Editing a minibinder against trans-aconitate 2-methyltransferase

The target is trans-aconitate 2-methyltransferase.

Target sequence: MTYPDGPLPDLAPEQETMFESAALTYARHRRGLPEAAVRLLAGTLRGRPSPVLLDLGTGTGQVPLALLSASAELTRIEAVDVSPQMLHQARQALTPVLGHCTLTLVHAAADAYEPLATLPGEPDSGPDLITFCRSYHWMNGPAVLEMADRVATPGAAVAIMGDGSLWTHDADWTRALRELIQRYLGAERRAGTRRAYAEPRRSYEEDLADSAFKDVTEHLFPVTRAWAPHEVLGYLRTTSFAAPELFAGRHQAFEDEALALLHAHVVDGSLVEEATFRVLLARRPEGAR

Starting binder: MSLFEEFSEEQQEAVREVFARIAEAMGGSEDDDSGPQREAVYSIIKKEGLSAEQIKELAEEVAEHVKEEGGINYTDFEKLVEKVK

Predicted starting complex, target first:
Amino acid sequence: MTYPDGPLPDLAPEQETMFESAALTYARHRRGLPEAAVRLLAGTLRGRPSPVLLDLGTGTGQVPLALLSASAELTRIEAVDVSPQMLHQARQALTPVLGHCTLTLVHAAADAYEPLATLPGEPDSGPDLITFCRSYHWMNGPAVLEMADRVATPGAAVAIMGDGSLWTHDADWTRALRELIQRYLGAERRAGTRRAYAEPRRSYEEDLADSAFKDVTEHLFPVTRAWAPHEVLGYLRTTSFAAPELFAGRHQAFEDEALALLHAHVVDGSLVEEATFRVLLARRPEGAR
Amino acid sequence: MSLFEEFSEEQQEAVREVFARIAEAMGGSEDDDSGPQREAVYSIIKKEGLSAEQIKELAEEVAEHVKEEGGINYTDFEKLVEKVK
């Protein structure tokens, strides 16, 4: 079954069960935002009369949920994602906590999306905060930032956020795991910081510098994560570089070897990841629109 | 349940190659979050009803696009799907 672009349709019960399971597996193996980062985001909305969030690549709704929980006093949320499975999970997570906030879930690619939920007769009803949490790299950055400039209110903020992946971190166990993945999938298919076939993409900072939102500040929030070996395997199944289908009939053999490798690296009952949750918070320069 | 399982075995082989090209381009990103994007890629291919041979051609087009542009977004992927349709 395929979905048209636009507002998220209701699913039949059997379809909800199927997609709910996939989205639940994804949500189980991805982590939420650090509290300090949520406070930073909520700060961009403070003092606004009717705060509106546009969350691009919303996934299971982690950013809207965090902001609603932090009492950001949001009046409207537009949450956009290419996955109807994630959007149905986001609906379930957000609906109980919306209060008076209006939620619009949109099945679309963010760089092909123009907000259709602008309220008639409210010319300043556009977003006050536009967020990309672990999602910007799948979008045409210049195009989506241009759309943001067209729709955002005066003084609006853009936040591009993420905390990297196990693939990019440098610990003994992550290095050993990367080598194992490369043995199964080939070194030419490495999903690292250096691509075999192409020039590196432009940085987020370069995109922002060329946009209307060129007054940029960087905010870093250290996080330490403890993993059980099975949790690492669950995470890998959700990644671009170790998705089960990439291994064809060898995925079970890979997971058996990976589990043994990870157990050999456990120290004090867990595998430790040191990461940094990074927020690039961007605004139009003072005196601009 | 992944839409990948709904493809025939011949289609699955071709789709695996399409996604492998996308994953190599997008993997190693500081903020790699490819789960939702993987299902969307499968959905686009399924929606257009591409044959296994068209999907193999799509894999080549994706590889060329990634080589020239350093990555691929959904809008570009949809254009490539239209090209091989």

All structures and binding outcomes here are computed predictions rather than measurements.

The first design has isoleucine in place of the binder's Leu3, a loop residue with no lasting target contact. Does it at least match the incumbent, the best design so far?

Result: Yes, the two are predicted to bind about equally. Ile3 also stays free of the target, so the swap probably changes little. The starting binder remains the incumbent.

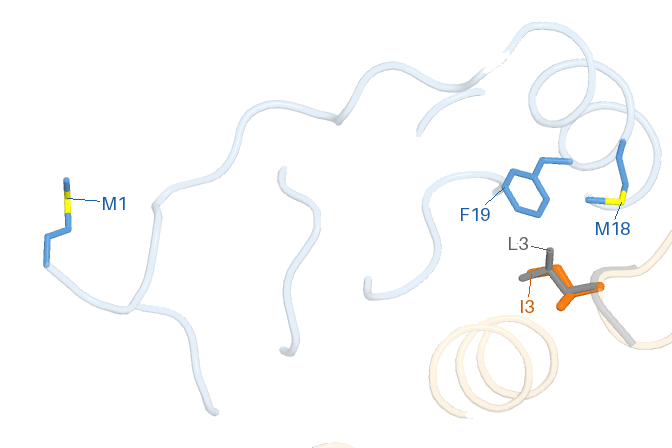
Isoleucine in place of Leu3 near target Met1, Met18 and Phe19, with the old side chain gray, the new one orange and the target's residues blue. In every panel, a dashed line is a polar contact in that particular model; only those that persist from model to model count as bonds in the text.

In the binder's first helix, Glu17 forms a salt bridge with target Arg189. True or false: tyrosine in place of Glu17 would boost predicted affinity.

Result: False; predicted affinity goes down, and the edit is dropped. The model cannot place this design with confidence, so its contacts are unknown. Losing the negative charge beside Arg189 is a plausible cause.

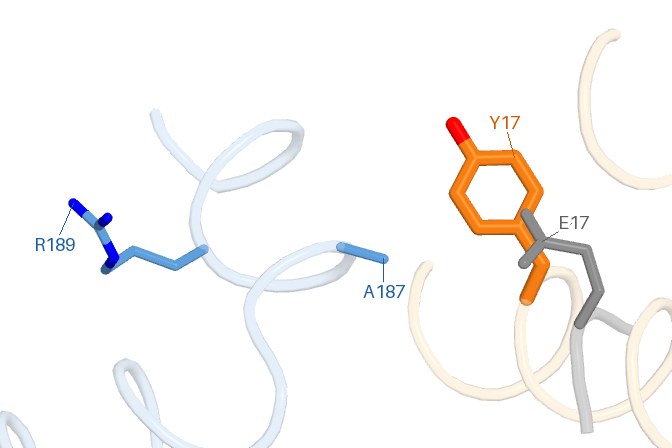
Tyrosine in place of Glu17, with target Ala187 and Arg189.

The next design edits the binder's loops: tyrosine in place of Phe4, leucine in place of Gly27 and aspartate in place of Gly71. Phe4 rests against target Glu245, while the glycines only graze target Ala191 and Arg201, respectively. Would this design bind any differently from the incumbent?

Result: Yes, it is predicted to bind more strongly and becomes the incumbent. Tyr4 still meets Glu245, Leu27 packs against target Trp167 and Arg190, and Asp71 forms a salt bridge with Arg201. Added hydrophobic surface and charge pairing could both help, but their shares cannot be separated.

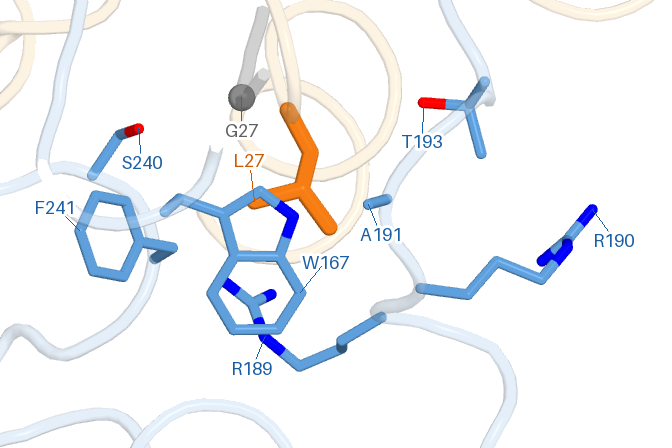
Leucine in place of Gly27, among target residues including Trp167, Arg190 and Phe241.

Gln37, in the binder's second helix, lies against target Trp138. Is a design with proline in place of Gln37 at least as good as the incumbent?

Result: Yes, it comes out about level in the prediction, and the incumbent stays. Pro37 only brushes Trp138. The binder's Pro36 takes up that contact while leaving target Tyr26 and Met86, and its Gly35 loses a backbone hydrogen bond to target Thr238. Proline often fits near the start of a helix, which may explain the tolerance.

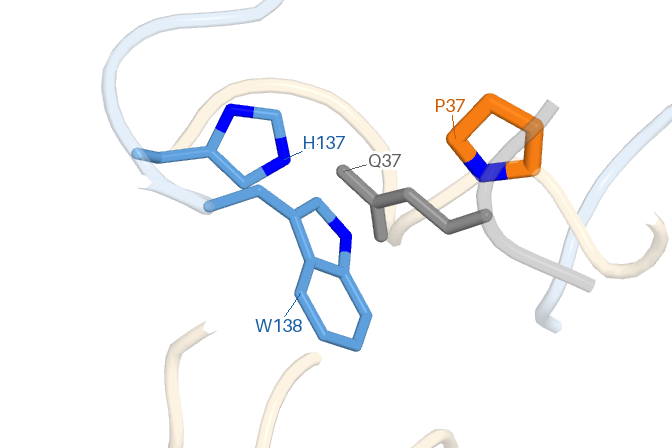
Proline in place of Gln37, with target His137 and Trp138.

The binder's Gly70 sits in a loop and makes no regular target contact. True or false: proline in place of Gly70 would raise predicted affinity.

Result: False; computed affinity falls, and glycine stays. Pro70 reaches target Ala198, but the binder's Tyr74 loses its packing with target Ala109. Proline's rigid ring may deny the loop a shape that glycine allows.

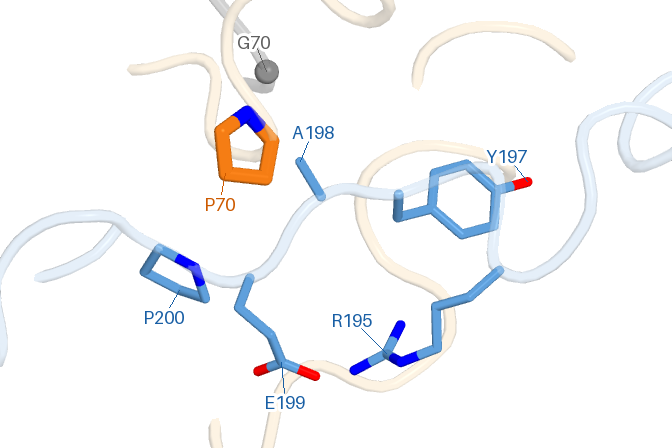
Proline in place of Gly70, beside the target stretch from Arg195 to Pro200.

Ile44, in the binder's second helix, has no persistent contact with the target. Would leucine in place of Ile44 make any difference to binding?

Result: Yes, modelled binding is stronger, making this the incumbent. Leu44 does not engage the target either. Elsewhere, binder Glu24 gains a salt bridge with target Arg189, and binder Asp32 and Asp33 gain hydrogen bonds to target Arg30 and Tyr26, respectively. Binder Arg38 loses its bond to the backbone of target Thr239. The benefit seems indirect, perhaps because leucine suits a helix better.

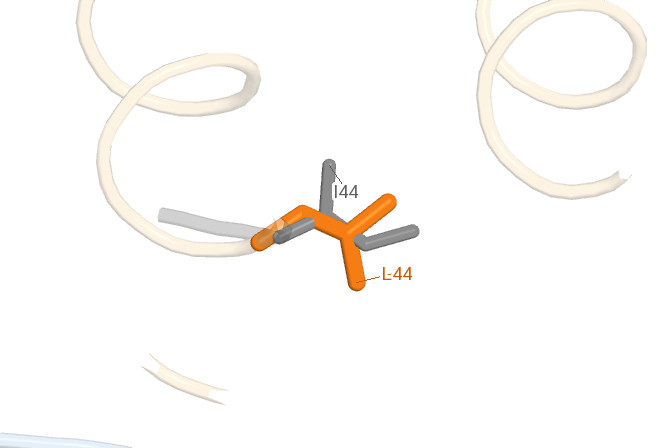
Leucine in place of Ile44, with no target residue close enough to show.

Gln54, in the binder's third helix, also lies clear of the target. Does a design with glutamate in place of Gln54 equal or beat the incumbent?

Result: Yes, it roughly equals it in predicted binding, but is not carried forward. Glu54 finds no target partner, probably leaving the new charge little to do. Binder Asp32 loses its bond to target Arg30, and binder Asp33 its packing with target Tyr26, at no evident cost.

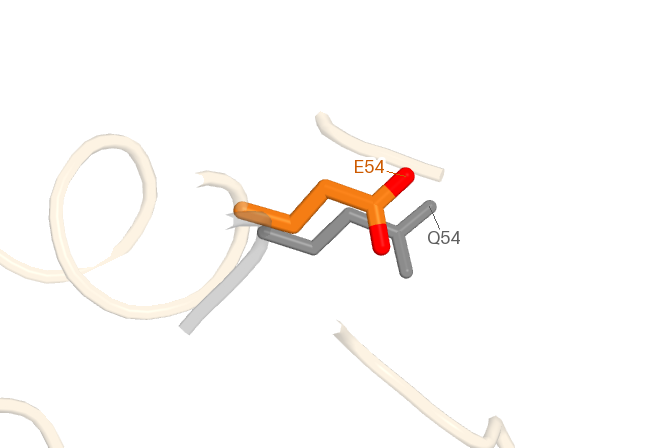
Glutamate in place of Gln54, with no target residue within drawing range.

In the binder's first helix, Phe19 packs against target Ser240 and Ala243, and Met26 against target Trp138 and Ser240. True or false: glutamine in place of both Phe19 and Met26 would improve predicted affinity.

Result: True, predicted affinity rises, and both edits join the incumbent. Gln19 only skims Ser240, while Gln26 lies against target His137 and Trp138. Binder Arg38 regains its bond to target Thr239, though binder Asp31 loses contacts with target His137, Gly162 and Asp163. Polar side chains may suit this partly polar surface, but the contacts give no clear explanation, and neither edit is tested alone.

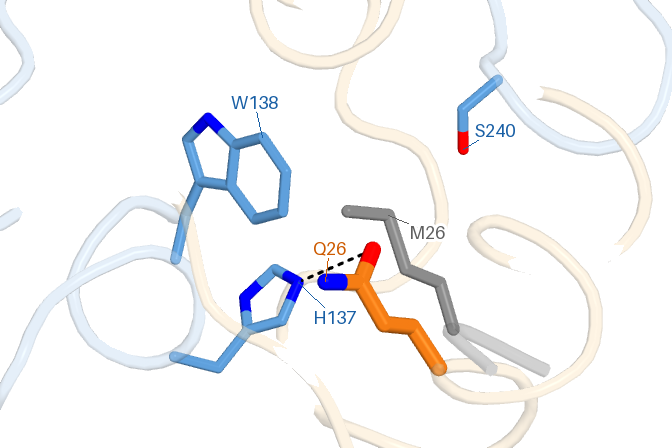
Glutamine in place of Met26, with target His137, Trp138 and Ser240.

Another design has glutamine in place of the binder's Glu30, lysine in place of Arg38 and valine in place of Glu69. Glu30, in a loop, bonds backbone to backbone with target Gly164 and pairs with target Arg278. Arg38, in the second helix, hydrogen-bonds to the target backbone at Arg237 and Thr239, packs against Ala243 and forms a salt bridge with Glu245. Glu69, in the third helix, has no regular partner. Would binding differ from the incumbent's?

Result: No, predicted binding is essentially unchanged, and the incumbent stands. The binder shifts, and Gln30 trades its old partners for target Ser165 and Thr168. Lys38 keeps all but the Thr239 bond, and Val69 stays free. New contacts, including binder Leu27 against target Arg178 and Ile181, may offset the losses.

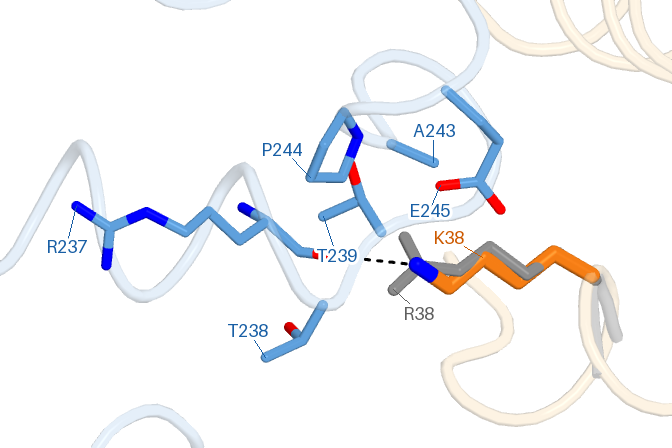
Lysine in place of Arg38, with target residues including Arg237, Ala243 and Glu245.

Consider phenylalanine in place of the binder's Tyr4, alanine in place of Glu39 and arginine in place of Asp71. Tyr4 rests on target Glu245, Glu39 in the second helix grazes target Ser83, Gln85 and Met86, and Asp71 lies against target Arg201. Does this design at least match the incumbent?

Result: No, it is predicted to fall short and is discarded. Phe4 keeps the Glu245 contact, Ala39 remains marginal, and Arg71 only brushes target Arg201, Arg202 and Asp207. Repulsion between the arginines is a reasonable suspect, though the other edits may contribute.

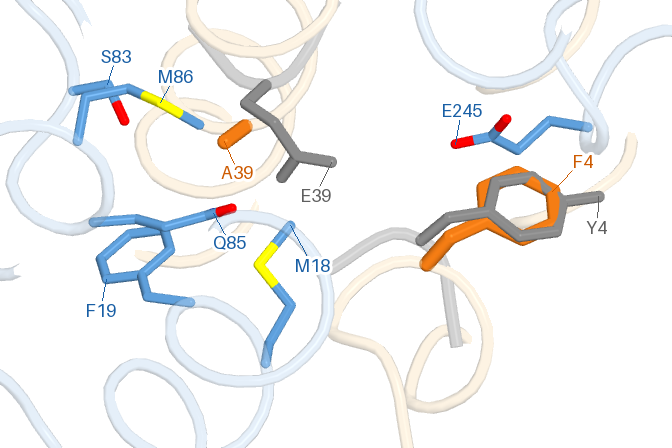
Alanine in place of Glu39 and phenylalanine in place of Tyr4, with target residues including Ser83, Gln85 and Glu245.

The binder's Gln19 skims target Ser240. Its loop residue Asp33 pairs with target Arg30 and packs against Thr239 and Phe241, while its Pro36, early in the second helix, meets target Tyr26 and Met86. True or false: arginine in place of Gln19, glutamate in place of Asp33 and isoleucine in place of Pro36 would together boost predicted affinity.

Result: False; modelled affinity drops, and the edits are left behind. The binder moves, and Arg19 gains a hydrogen bond to Ser240 and a salt bridge with target Glu245. However, Glu33 abandons its old partners for target Ser165, and Ile36 makes only glancing contacts. The larger side chains may not fit where aspartate and proline did.

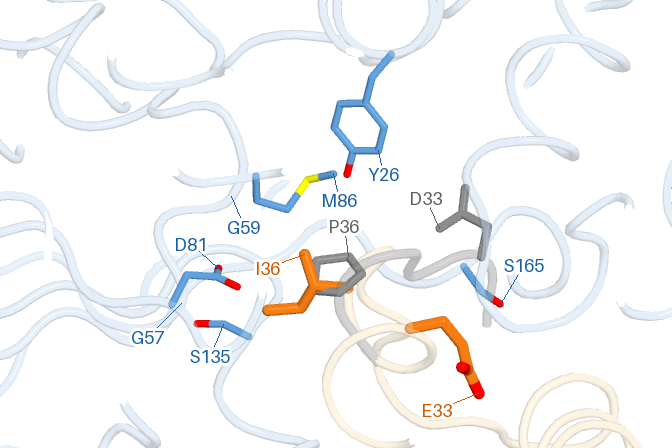
Glutamate in place of Asp33 and isoleucine in place of Pro36, with the old binder laid onto the new pose and target residues including Tyr26, Met86 and Ser165.

The binder's Arg38 still contacts target Arg237, Thr239, Ala243 and Glu245. Would tyrosine in place of Arg38 change binding?

Result: No, computed binding is about the same, and arginine stays. Tyr38 hydrogen-bonds to the Arg237 backbone and packs against Thr239 and Ala243. The salt bridge disappears, as does the hydrogen bond from binder Tyr42 to Glu245, suggesting that hydrogen bonding and packing at position 38 can suffice without a charge.

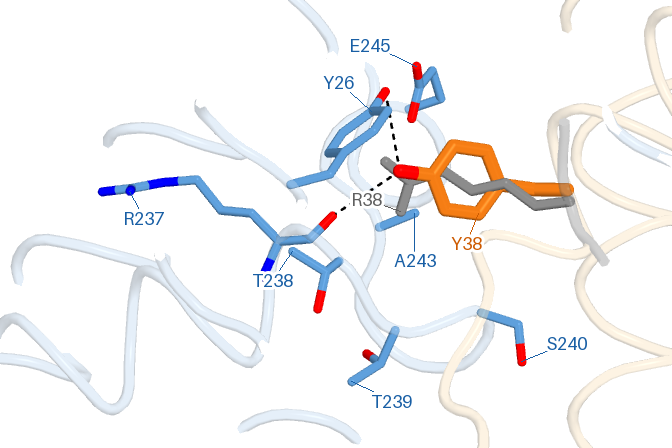
Tyrosine in place of Arg38, with target residues including Arg237, Thr239 and Ala243.

Now take arginine in place of the binder's Tyr4, leucine in place of Arg38 and leucine in place of Glu69. Tyr4 and Arg38 both meet target Glu245, Arg38 also bonds to the target backbone, and Glu69 is free. Is this design at least as good as the incumbent?

Result: No, its predicted binding is weaker, so it is set aside. The binder shifts, neither Arg4 nor Leu38 holds a target contact, and Leu69 only grazes target Arg194 and Arg195. Leucine cannot donate the side-chain hydrogen bond that arginine, lysine and tyrosine offer at position 38, but losing the ring at position 4 may matter too.

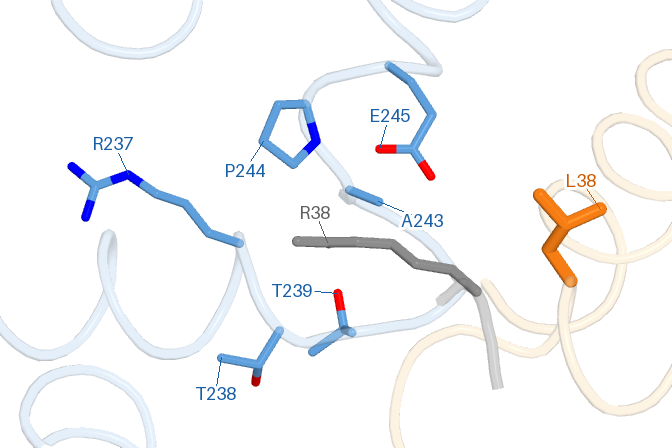
Leucine in place of Arg38, with target Arg237 to Thr239 and Ala243 to Glu245.

Ala20, in the binder's first helix, lightly touches target Arg189 and Leu246. True or false: leucine in place of Ala20 would increase predicted affinity.

Result: True, predicted affinity goes up, and this design becomes the incumbent. Leu20 packs against both residues, probably filling space between the target's leucine and the hydrocarbon stem of its arginine. Binder Arg38 also moves a hydrogen bond from the backbone of target Arg237 to that of Thr238.

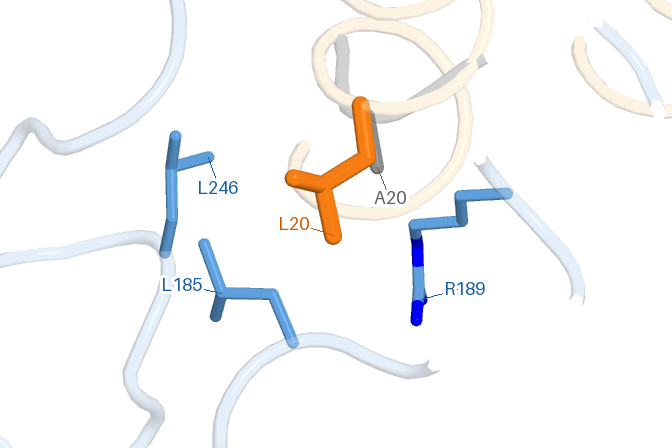
Leucine in place of Ala20, with target Leu185, Arg189 and Leu246.

This is the best design overall, predicted to bind far better than the start, with a confidently modelled interface. It carries the edits to Tyr4, Gln19, Leu20, Gln26, Leu27, Leu44 and Asp71.

Final binder: MSLYEEFSEEQQEAVREVQLRIAEAQLGSEDDDSGPQREAVYSLIKKEGLSAEQIKELAEEVAEHVKEEGDINYTDFEKLVEKVK

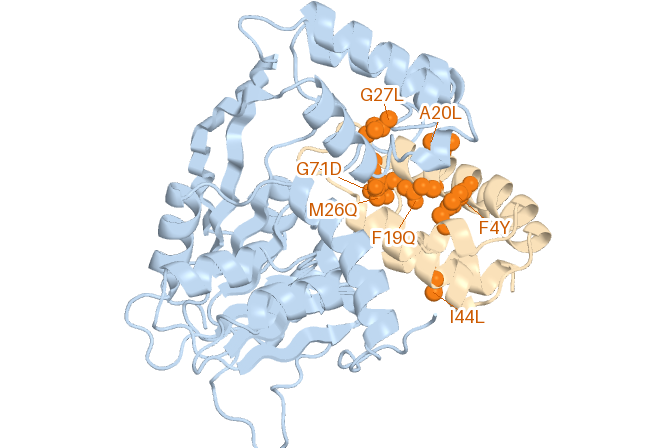
The final complex, with the target pale blue, the binder pale orange and the side chains that differ from the start as orange spheres.

Against this target, the predictions favor leucine at binder position 20, against target Arg189 and Leu246, and at 44, where it seems to act indirectly. Leu27 against target Trp167, Gln19, Gln26 and Asp71 also belong to favored designs, though each arrives with other edits. Position 38 appears to need a long hydrogen-bond donor reaching the target backbone from Arg237 to Thr239, and position 4 an aromatic ring beside target Glu245.

The modelled interface also rests on acidic binder residues 24, 30 and 33 facing target Arg189, Arg278 and Arg30, respectively, although a design without the charge at 30 holds level. Binder Ile22, Gln37, Val41 and Tyr74 pack around target Trp138. The predictions disfavor tyrosine at 17 and proline at 70 and, less certainly, arginine at 4 or 71, leucine at 38, and larger side chains at 33 and 36 together.